The starting design is an antibody Fv modelled against thioredoxin, held mostly by its heavy-chain loops. Every structure and outcome here comes from calculation, not experiment.

Target: MESFKDVISSGQLVLVDFYATWCGPCKTMHPVLLELKQRLGEQIRILKIDVDKYQNTAAEYRIQSVPTLMLFRNGQMLWRQSGALPLNALLQQVQAHL

Starting design: VH: QVQLVQSGAEVKKPGSSVKVSCKASGGSSSFFRMSWVRQAPGQGLEYLGYIEPSFDYINYNEKFKGRVTITADKSTSTAYMELSSLRSEDTAVYYCARTTIDVEIDLLLDAVWGQGTMVTVSS VL: DVVMTQSPLSLPVTLGQPASISCRSSQSLVDYRGINLLNWFQQRPGQSPRRLIYKASTRASGVPDRFSGSGSGTDFTLKISRVEAEDVGVYYCMQDLKDPPTFGQGTKLEIK

Predicted starting complex, target first:
Amino acid sequence: MESFKDVISSGQLVLVDFYATWCGPCKTMHPVLLELKQRLGEQIRILKIDVDKYQNTAAEYRIQSVPTLMLFRNGQMLWRQSGALPLNALLQQVQAHL
Amino acid sequence: QVQLVQSGAEVKKPGSSVKVSCKASGGSSSFFRMSWVRQAPGQGLEYLGYIEPSFDYINYNEKFKGRVTITADKSTSTAYMELSSLRSEDTAVYYCARTTIDVEIDLLLDAVWGQGTMVTVSS
Amino acid sequence: DVVMTQSPLSLPVTLGQPASISCRSSQSLVDYRGINLLNWFQQRPGQSPRRLIYKASTRASGVPDRFSGSGSGTDFTLKISRVEAEDVGVYYCMQDLKDPPTFGQGTKLEIK
Repeated sequence: MESFKDVISSGQLVLVDFYATWCGPCKTMHPVLLELKQRLGEQIRILKIDVDKYQNTAAEYRIQSVPTLMLFRNGQMLWRQSGALPLNALLQQVQAHL
Repeated sequence: QVQLVQSGAEVKKPGSSVKVSCKASGGSSSFFRMSWVRQAPGQGLEYLGYIEPSFDYINYNEKFKGRVTITADKSTSTAYMELSSLRSEDTAVYYCARTTIDVEIDLLLDAVWGQGTMVTVSS
Repeated sequence: DVVMTQSPLSLPVTLGQPASISCRSSQSLVDYRGINLLNWFQQRPGQSPRRLIYKASTRASGVPDRFSGSGSGTDFTLKISRVEAEDVGVYYCMQDLKDPPTFGQGTKLEIK
């Protein structure tokens, strides 16, 4: 049984999208994340976390605005950004950590 | 493929409690939701609540809040639903149902149901 | 709670003929992505339910293509293009957009 903590503590590169259903910019991230996964395949693992449902997780990472993107490997946060990103900008950030 | 096996039928007196188990076998370590649904004789389906162990998250239907407790034991891959203060109208078949949470696309997939557990409440 | 209303509640059908079941929700089932979070379940006599359709129109694995779902927002339809004897049972719509998930009353499909 995998938990959120197990996944971000793995040796895989993990991108976490903290979002809310009321968040307009969060809608724009959905297709961006689908395309990112298509391009990178197994090199990236993507988790989407609804901050209104999973409030304890959001509080643990001090999520104050949505969307907030975080990149993890081996339990370490490599990068964090509030606000939506276009695909090319996100891809550049992810590729810098591959 | 995941299979769900529930505990056997029970006959209970009003005012007592019942605890139904649901053991998962087969399948992968994935994010999932384990739901509890009941069906009174000749009637439709009614949701009791669900647990998502990977997120330490439980949702209870407000109608049953205070009488229903849902838990999971990760070491045995078993979920439990306990209903207290039983009444005759609680007589029903109780089902567990497992759905995979695809966290990458944010969807609930691959619904699998247990065989059901008959709980009869009579004096 | 989101109220799910099915019609008809009883549906006698001749073998080989089409069947159509309606489901209406008390509020839109469209999520922030534009996805309709509406499911259809089948419960054969004496069996546990099984899911036929999710996302309003996507067939679950192993479900015959004679089953199809359509609709959006608050109005949804399950169709069986050619009813077979094994299709006898009760059909439920269910929403999973808002907690708690809620079911329609069920539609009993019978061969006449």

Numbering runs sequentially along each chain, without an antibody scheme. Heavy-chain CDR1 covers the target's N-terminus, CDR2 meets target K53 and Y54, and CDR3 lies along the strand carrying target I46 to K48. Light-chain CDR1 rests against target Y19, T21, K27 and H30.

The first mutant is heavy-chain S29W/F32L/R33W/S54R. S29 and F32 lie against target M1, R33 sits near the like-charged target K53, and S54 hydrogen-bonds to the backbone of target E2. Predicted affinity decreases sharply. No reliable pose emerges; possibly the bulkier side chains crowd the target's N-terminus.

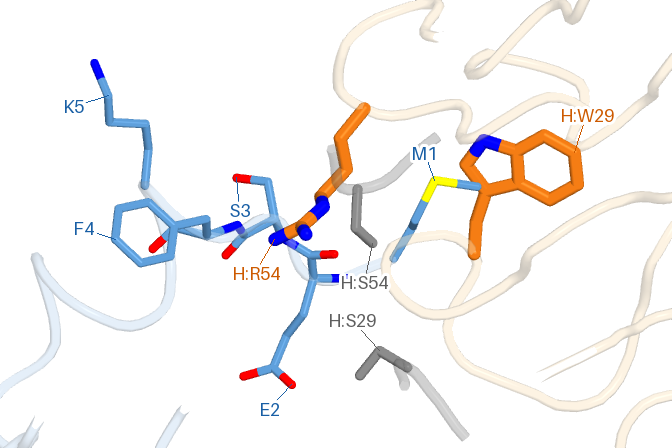
Heavy-chain S54R/S29W on the earlier pose, with old side chains gray, new ones orange and target M1 to K5 blue. Here and below, any dashes link polar atoms that lie close in one sampled model; the discussion ignores those that don't recur across predictions.

Next, heavy-chain S28T/F31L/S54N is combined with light-chain A60D. Of these positions, only heavy-chain F31, against target S3, F4 and V7, and S54, at target E2, make steady contacts. The combination is predicted to be deleterious. The model cannot place it with confidence, leaving the cause open.

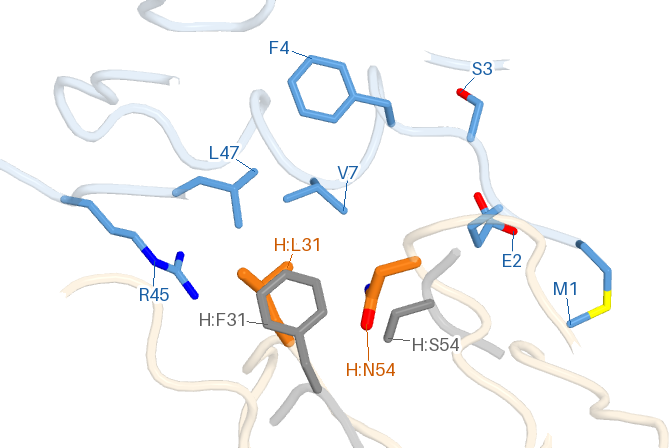
Heavy-chain F31L/S54N beside target E2, S3, F4 and V7.

Heavy-chain F32Y/E52V/D106G comes with light-chain V30L, at a position lacking steady contact. Heavy-chain F32 touches target M1, E52 salt-bridges target K53 and hydrogen-bonds to target Y54, and D106 hydrogen-bonds to target Y19. The calculation strongly disfavors this mutant. Its pose is uncertain, but losing the E52 carboxylate is a plausible cost.

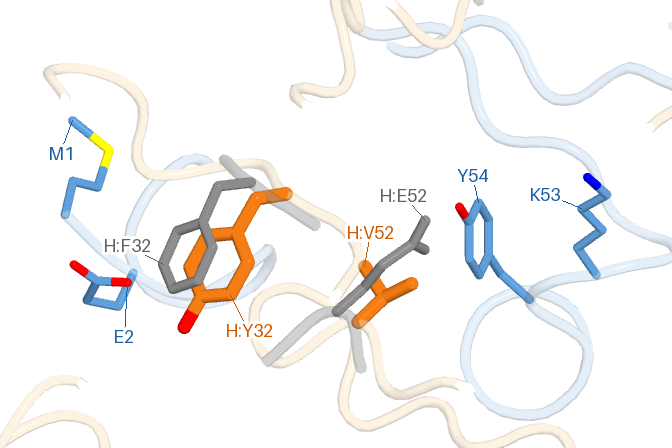
Heavy-chain E52V/F32Y with target M1, E2, K53 and Y54.

Again from the starting design, heavy-chain F31M/F32Y/P53A/I101L changes F31, over target S3, F4 and V7; F32 and P53, against target M1; and I101, which has no steady partner. Predicted affinity increases, making this the best design so far. Heavy-chain M31 covers target E2, S3 and V7, Y32 and A53 retain target M1, and L101 grazes target Y54. Heavy-chain S30 gains a backbone hydrogen bond with target E2, suggesting that the set seats the N-terminus better.

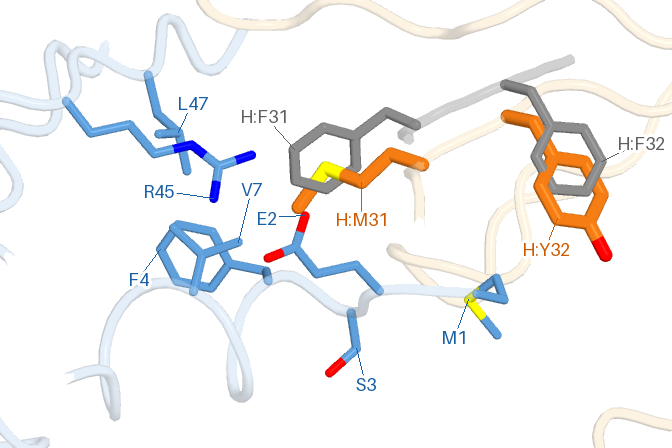
Heavy-chain F31M/F32Y around target M1, E2, S3 and V7.

On that background, heavy-chain D106L replaces the aspartate that hydrogen-bonds to target Y19. It is predicted to be strongly beneficial and is carried forward. The leucine lies against target Y19 and K48, and heavy-chain E104 gains a backbone hydrogen bond to that lysine. In this pose, the ring and the lysine's aliphatic stem probably suit a nonpolar neighbor.

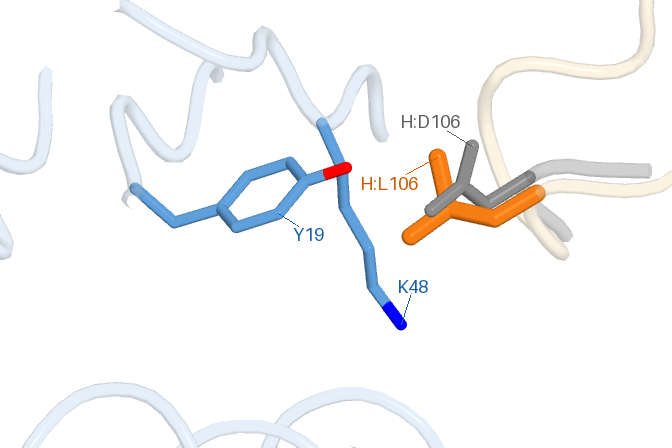
Heavy-chain D106L next to target Y19 and K48.

Heavy-chain M31L/A53P/S54N alters M31, now against target E2 and V7; A53, on target M1; and S54, bonded to the backbone of target E2 and F4. By the model, this mutant is much less likely to bind. Heavy-chain N54 keeps those bonds, but L31 only brushes the target, P53 has no steady contact, and S30 and E104 lose their backbone hydrogen bonds. A looser hold on the N-terminus probably contributes.

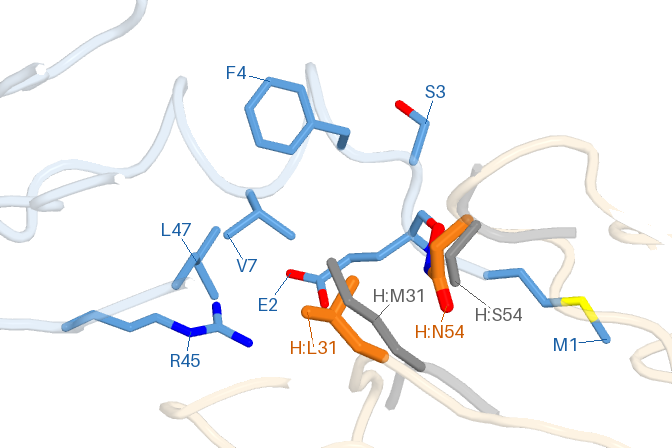
Heavy-chain S54N/M31L near target M1, E2, F4 and V7.

Heavy-chain M31G/Y57I/E104V is paired with light-chain R33Y, whose arginine rests on target H30. Heavy-chain M31 touches target E2 and V7, Y57 covers target K53 and Y54, and E104 salt-bridges target K37 while contacting target I46 and K48. A large decrease in predicted affinity follows. Without a dependable pose, lost packing and charge pairing are only suspects.

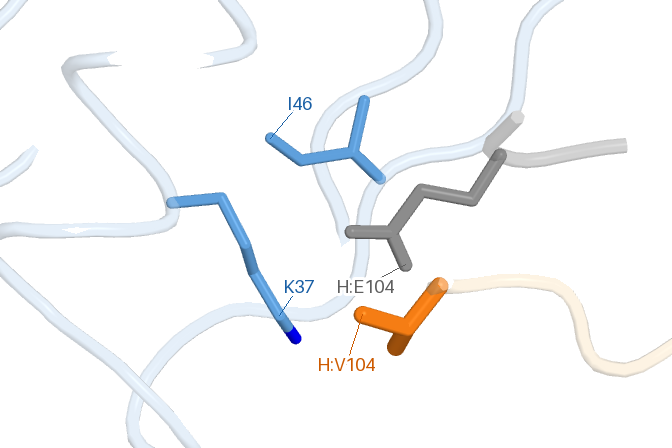
Heavy-chain E104V on the earlier pose, with target K37 and I46.

Heavy-chain L106D/L108E with light-chain L37S removes the leucine lying on target Y19 and K48, along with two that lack steady contacts. The calculation favors this mutant, which becomes the best design so far. Heavy-chain D106 now touches target K37, E104 salt-bridges target R45, D102 makes a backbone hydrogen bond to target K48, and M31 reaches target L47. Meanwhile, heavy-chain Y50 loses its hold on target K53, and V103 leaves target L47. CDR3 seems to have resettled, which could explain why aspartate is acceptable here although leucine did better as a lone change. No single mutation can take the credit.

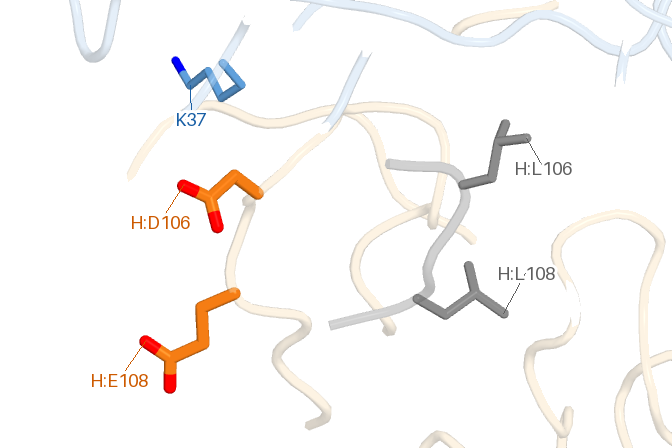
Heavy-chain L106D/L108E and target K37, with the old binder laid onto the new pose.

In heavy-chain Y50W/S54D/V103N/I105L, the original Y50 grazes target K53, S54 holds target E2 to F4, and V103 pairs backbones with target K48. Heavy-chain I105 nestles among target L33, L34, K37, I46 and K48, pairing backbones with that I46. The set is predicted to be highly deleterious. No convincing pose remains; disturbed strand pairing is one possible cause.

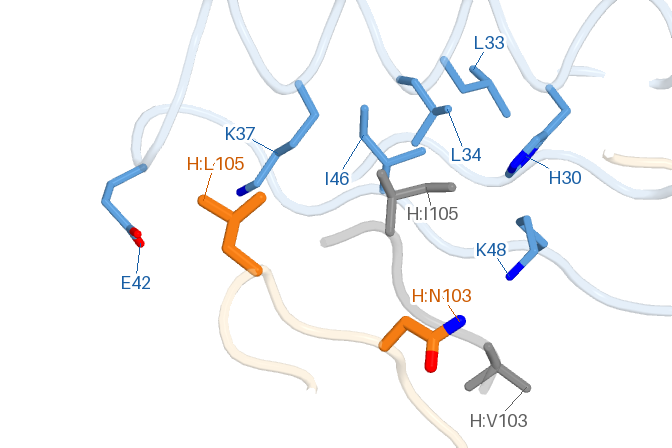
Heavy-chain I105L/V103N on the earlier pose, with target L33, L34, I46 and K48.

Heavy-chain A53L/S54L/Y57E stays within CDR2, where A53 skims target M1, S54 bonds to target E2 and F4, and Y57 covers target K53 and Y54. Predicted affinity decreases. The leucines pack against target M1, S3 and F4, but heavy-chain positions 54 and 30 lose their hydrogen bonds to target E2, and E57 retains only target Y54. The added packing apparently does not compensate.

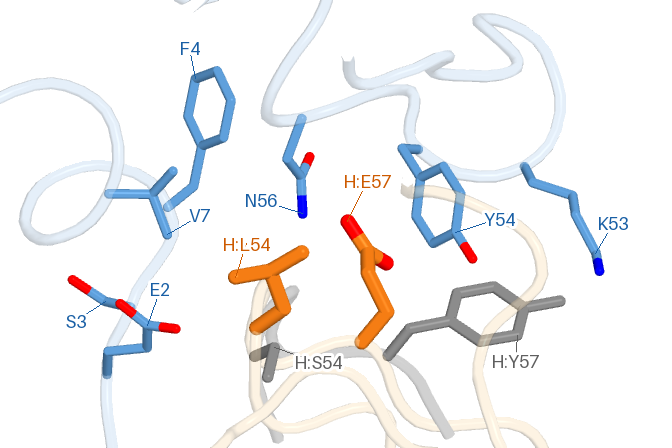
Heavy-chain S54L/Y57E alongside target E2, F4, K53 and Y54.

Heavy-chain M31F/Y32F/V103P/D106G changes M31, on target E2, V7 and L47; Y32, on target M1; V103, paired with target K48; and D106, on target K37. The model makes binding far less likely. It finds no trustworthy pose, though proline, lacking an amide hydrogen, could spoil the strand pairing.

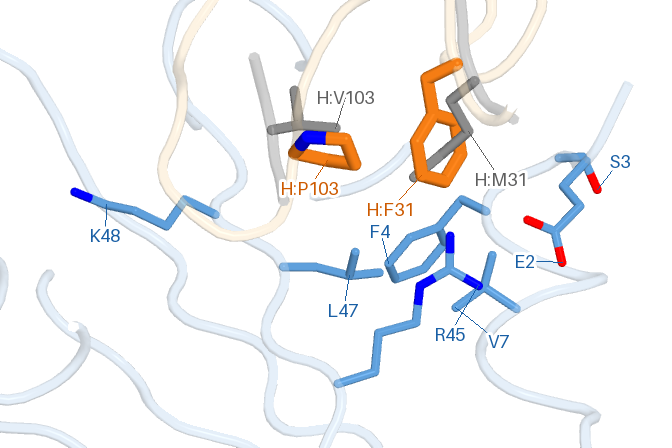
Heavy-chain M31F/V103P with target E2, V7, L47 and K48.

Heavy-chain I105V shortens the side chain lodged among target L33, L34, K37, I46 and K48. The mutation is predicted to be neutral, and isoleucine stays. Valine keeps the same neighbors and the backbone bond to target I46, so the extra carbon seems dispensable.

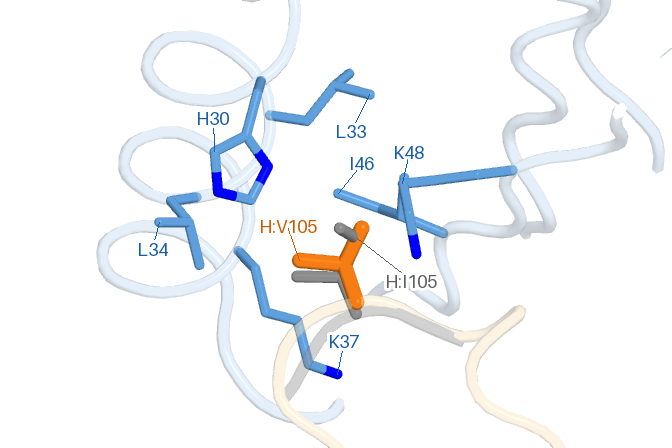
Heavy-chain I105V among target L33, L34, K37, I46 and K48.

Heavy-chain S30L/M31K/E104Q alters S30, backbone-paired with target E2; M31, against target E2, V7 and L47; and E104, which salt-bridges target R45 and touches target L47. Predicted affinity decreases steeply. The pose is unresolved, but placing a charge on a nonpolar patch and neutralizing a salt bridge could both hurt.

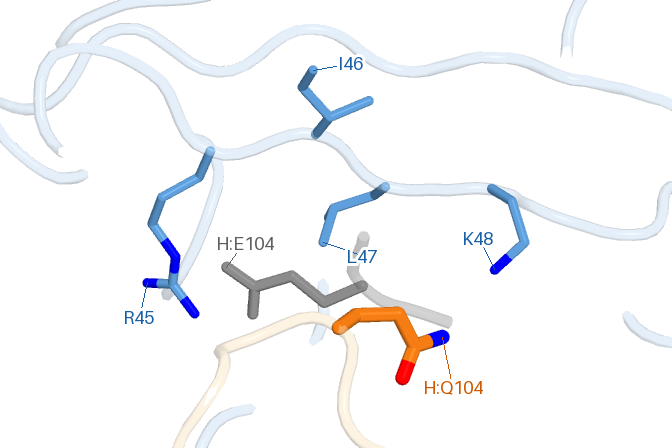
Heavy-chain E104Q on the earlier pose, beside target R45 to K48.

Heavy-chain Y57P replaces the aromatic ring covering target K53 and Y54. The calculation disfavors it. Proline touches only target Y54, heavy-chain D102 loses its bond to target K48, and light-chain Y32 leaves target K27. Lost coverage of target K53, perhaps with a small shift in pose, is the likely reason.

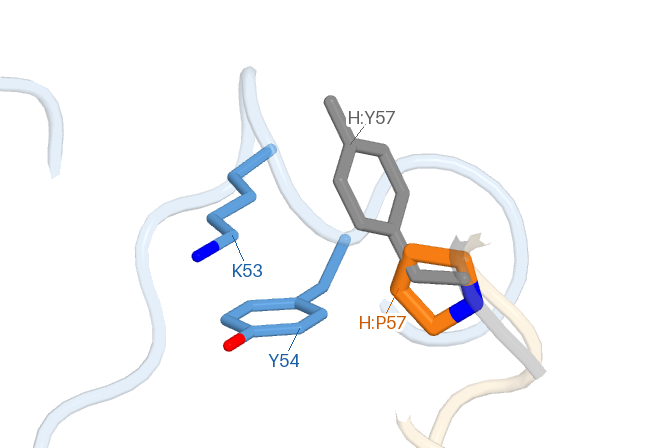
Heavy-chain Y57P beside target K53 and Y54.

Heavy-chain Y50H/L101H/D102G accompanies light-chain Y32W, whose tyrosine lies on target Y19, T21 and K27. Heavy-chain Y50 and L101 graze target K53 and Y54 respectively, and D102 bonds to target K48. This mutant is predicted to be deleterious. Heavy-chain H101 packs against target Y54, but H50 and G102 have no steady partners. Light-chain W32 moves to target H30, L34 and K48, apparently displacing light-chain R33, and these losses may outweigh the new packing.

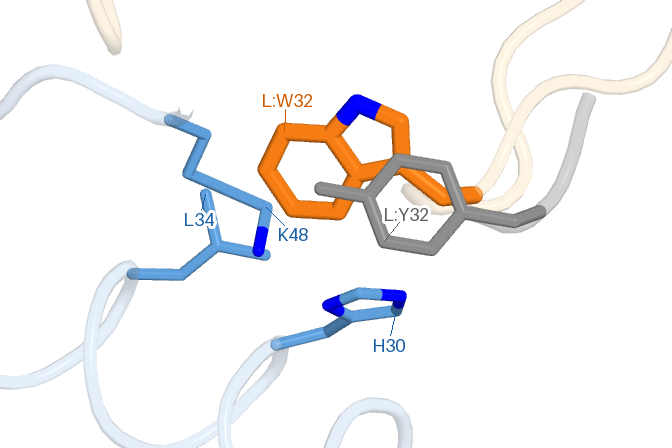
Light-chain Y32W near target H30, L34 and K48, with the old binder laid onto the new pose.

The best design overall carries heavy-chain F31M/F32Y/P53A/I101L/L108E and light-chain L37S, with heavy-chain position 106 back at aspartate. Its interface is confidently modelled, and its predicted affinity is far above that of the start.

Final design: VH: QVQLVQSGAEVKKPGSSVKVSCKASGGSSSMYRMSWVRQAPGQGLEYLGYIEASFDYINYNEKFKGRVTITADKSTSTAYMELSSLRSEDTAVYYCARTTLDVEIDLELDAVWGQGTMVTVSS VL: DVVMTQSPLSLPVTLGQPASISCRSSQSLVDYRGINSLNWFQQRPGQSPRRLIYKASTRASGVPDRFSGSGSGTDFTLKISRVEAEDVGVYYCMQDLKDPPTFGQGTKLEIK

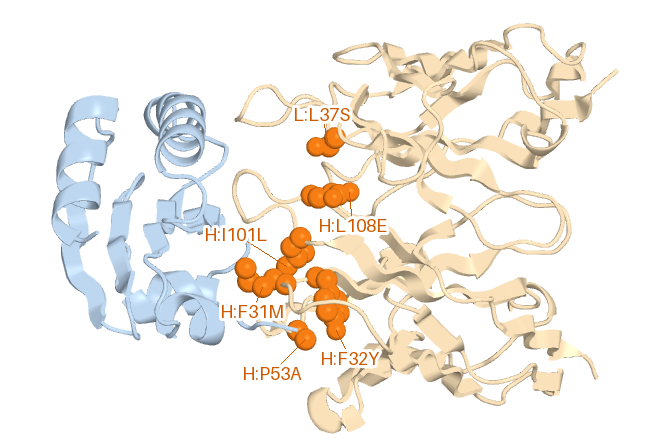
The final complex, with the target pale blue, the binder pale orange and side chains that differ from the start as orange spheres.

The predictions favor a binder that pairs with thioredoxin's exposed backbone: heavy-chain S30 and S54 at the N-terminus, and heavy-chain V103 and I105 along target I46 to K48. Among heavy-chain side chains, they favor a small hydrogen-bonding residue at 54, isoleucine or valine at 105, and tyrosine at 57 over target K53 and Y54. Evidence from combined mutations also supports a flexible nonpolar residue at heavy-chain 31, and glutamates at 52 and 104 facing target K53 and R45. The preference at heavy-chain 106 appears to depend on how the loop sits, while light-chain Y32 and R33 cover the flank around target Y19 and H30.

The calculations argue against proline at heavy-chain 57. Less certainly, since these changes came in groups, they also argue against enlarging heavy-chain S54, removing those glutamates, or putting glycine or proline into the contacting stretch of heavy-chain CDR3.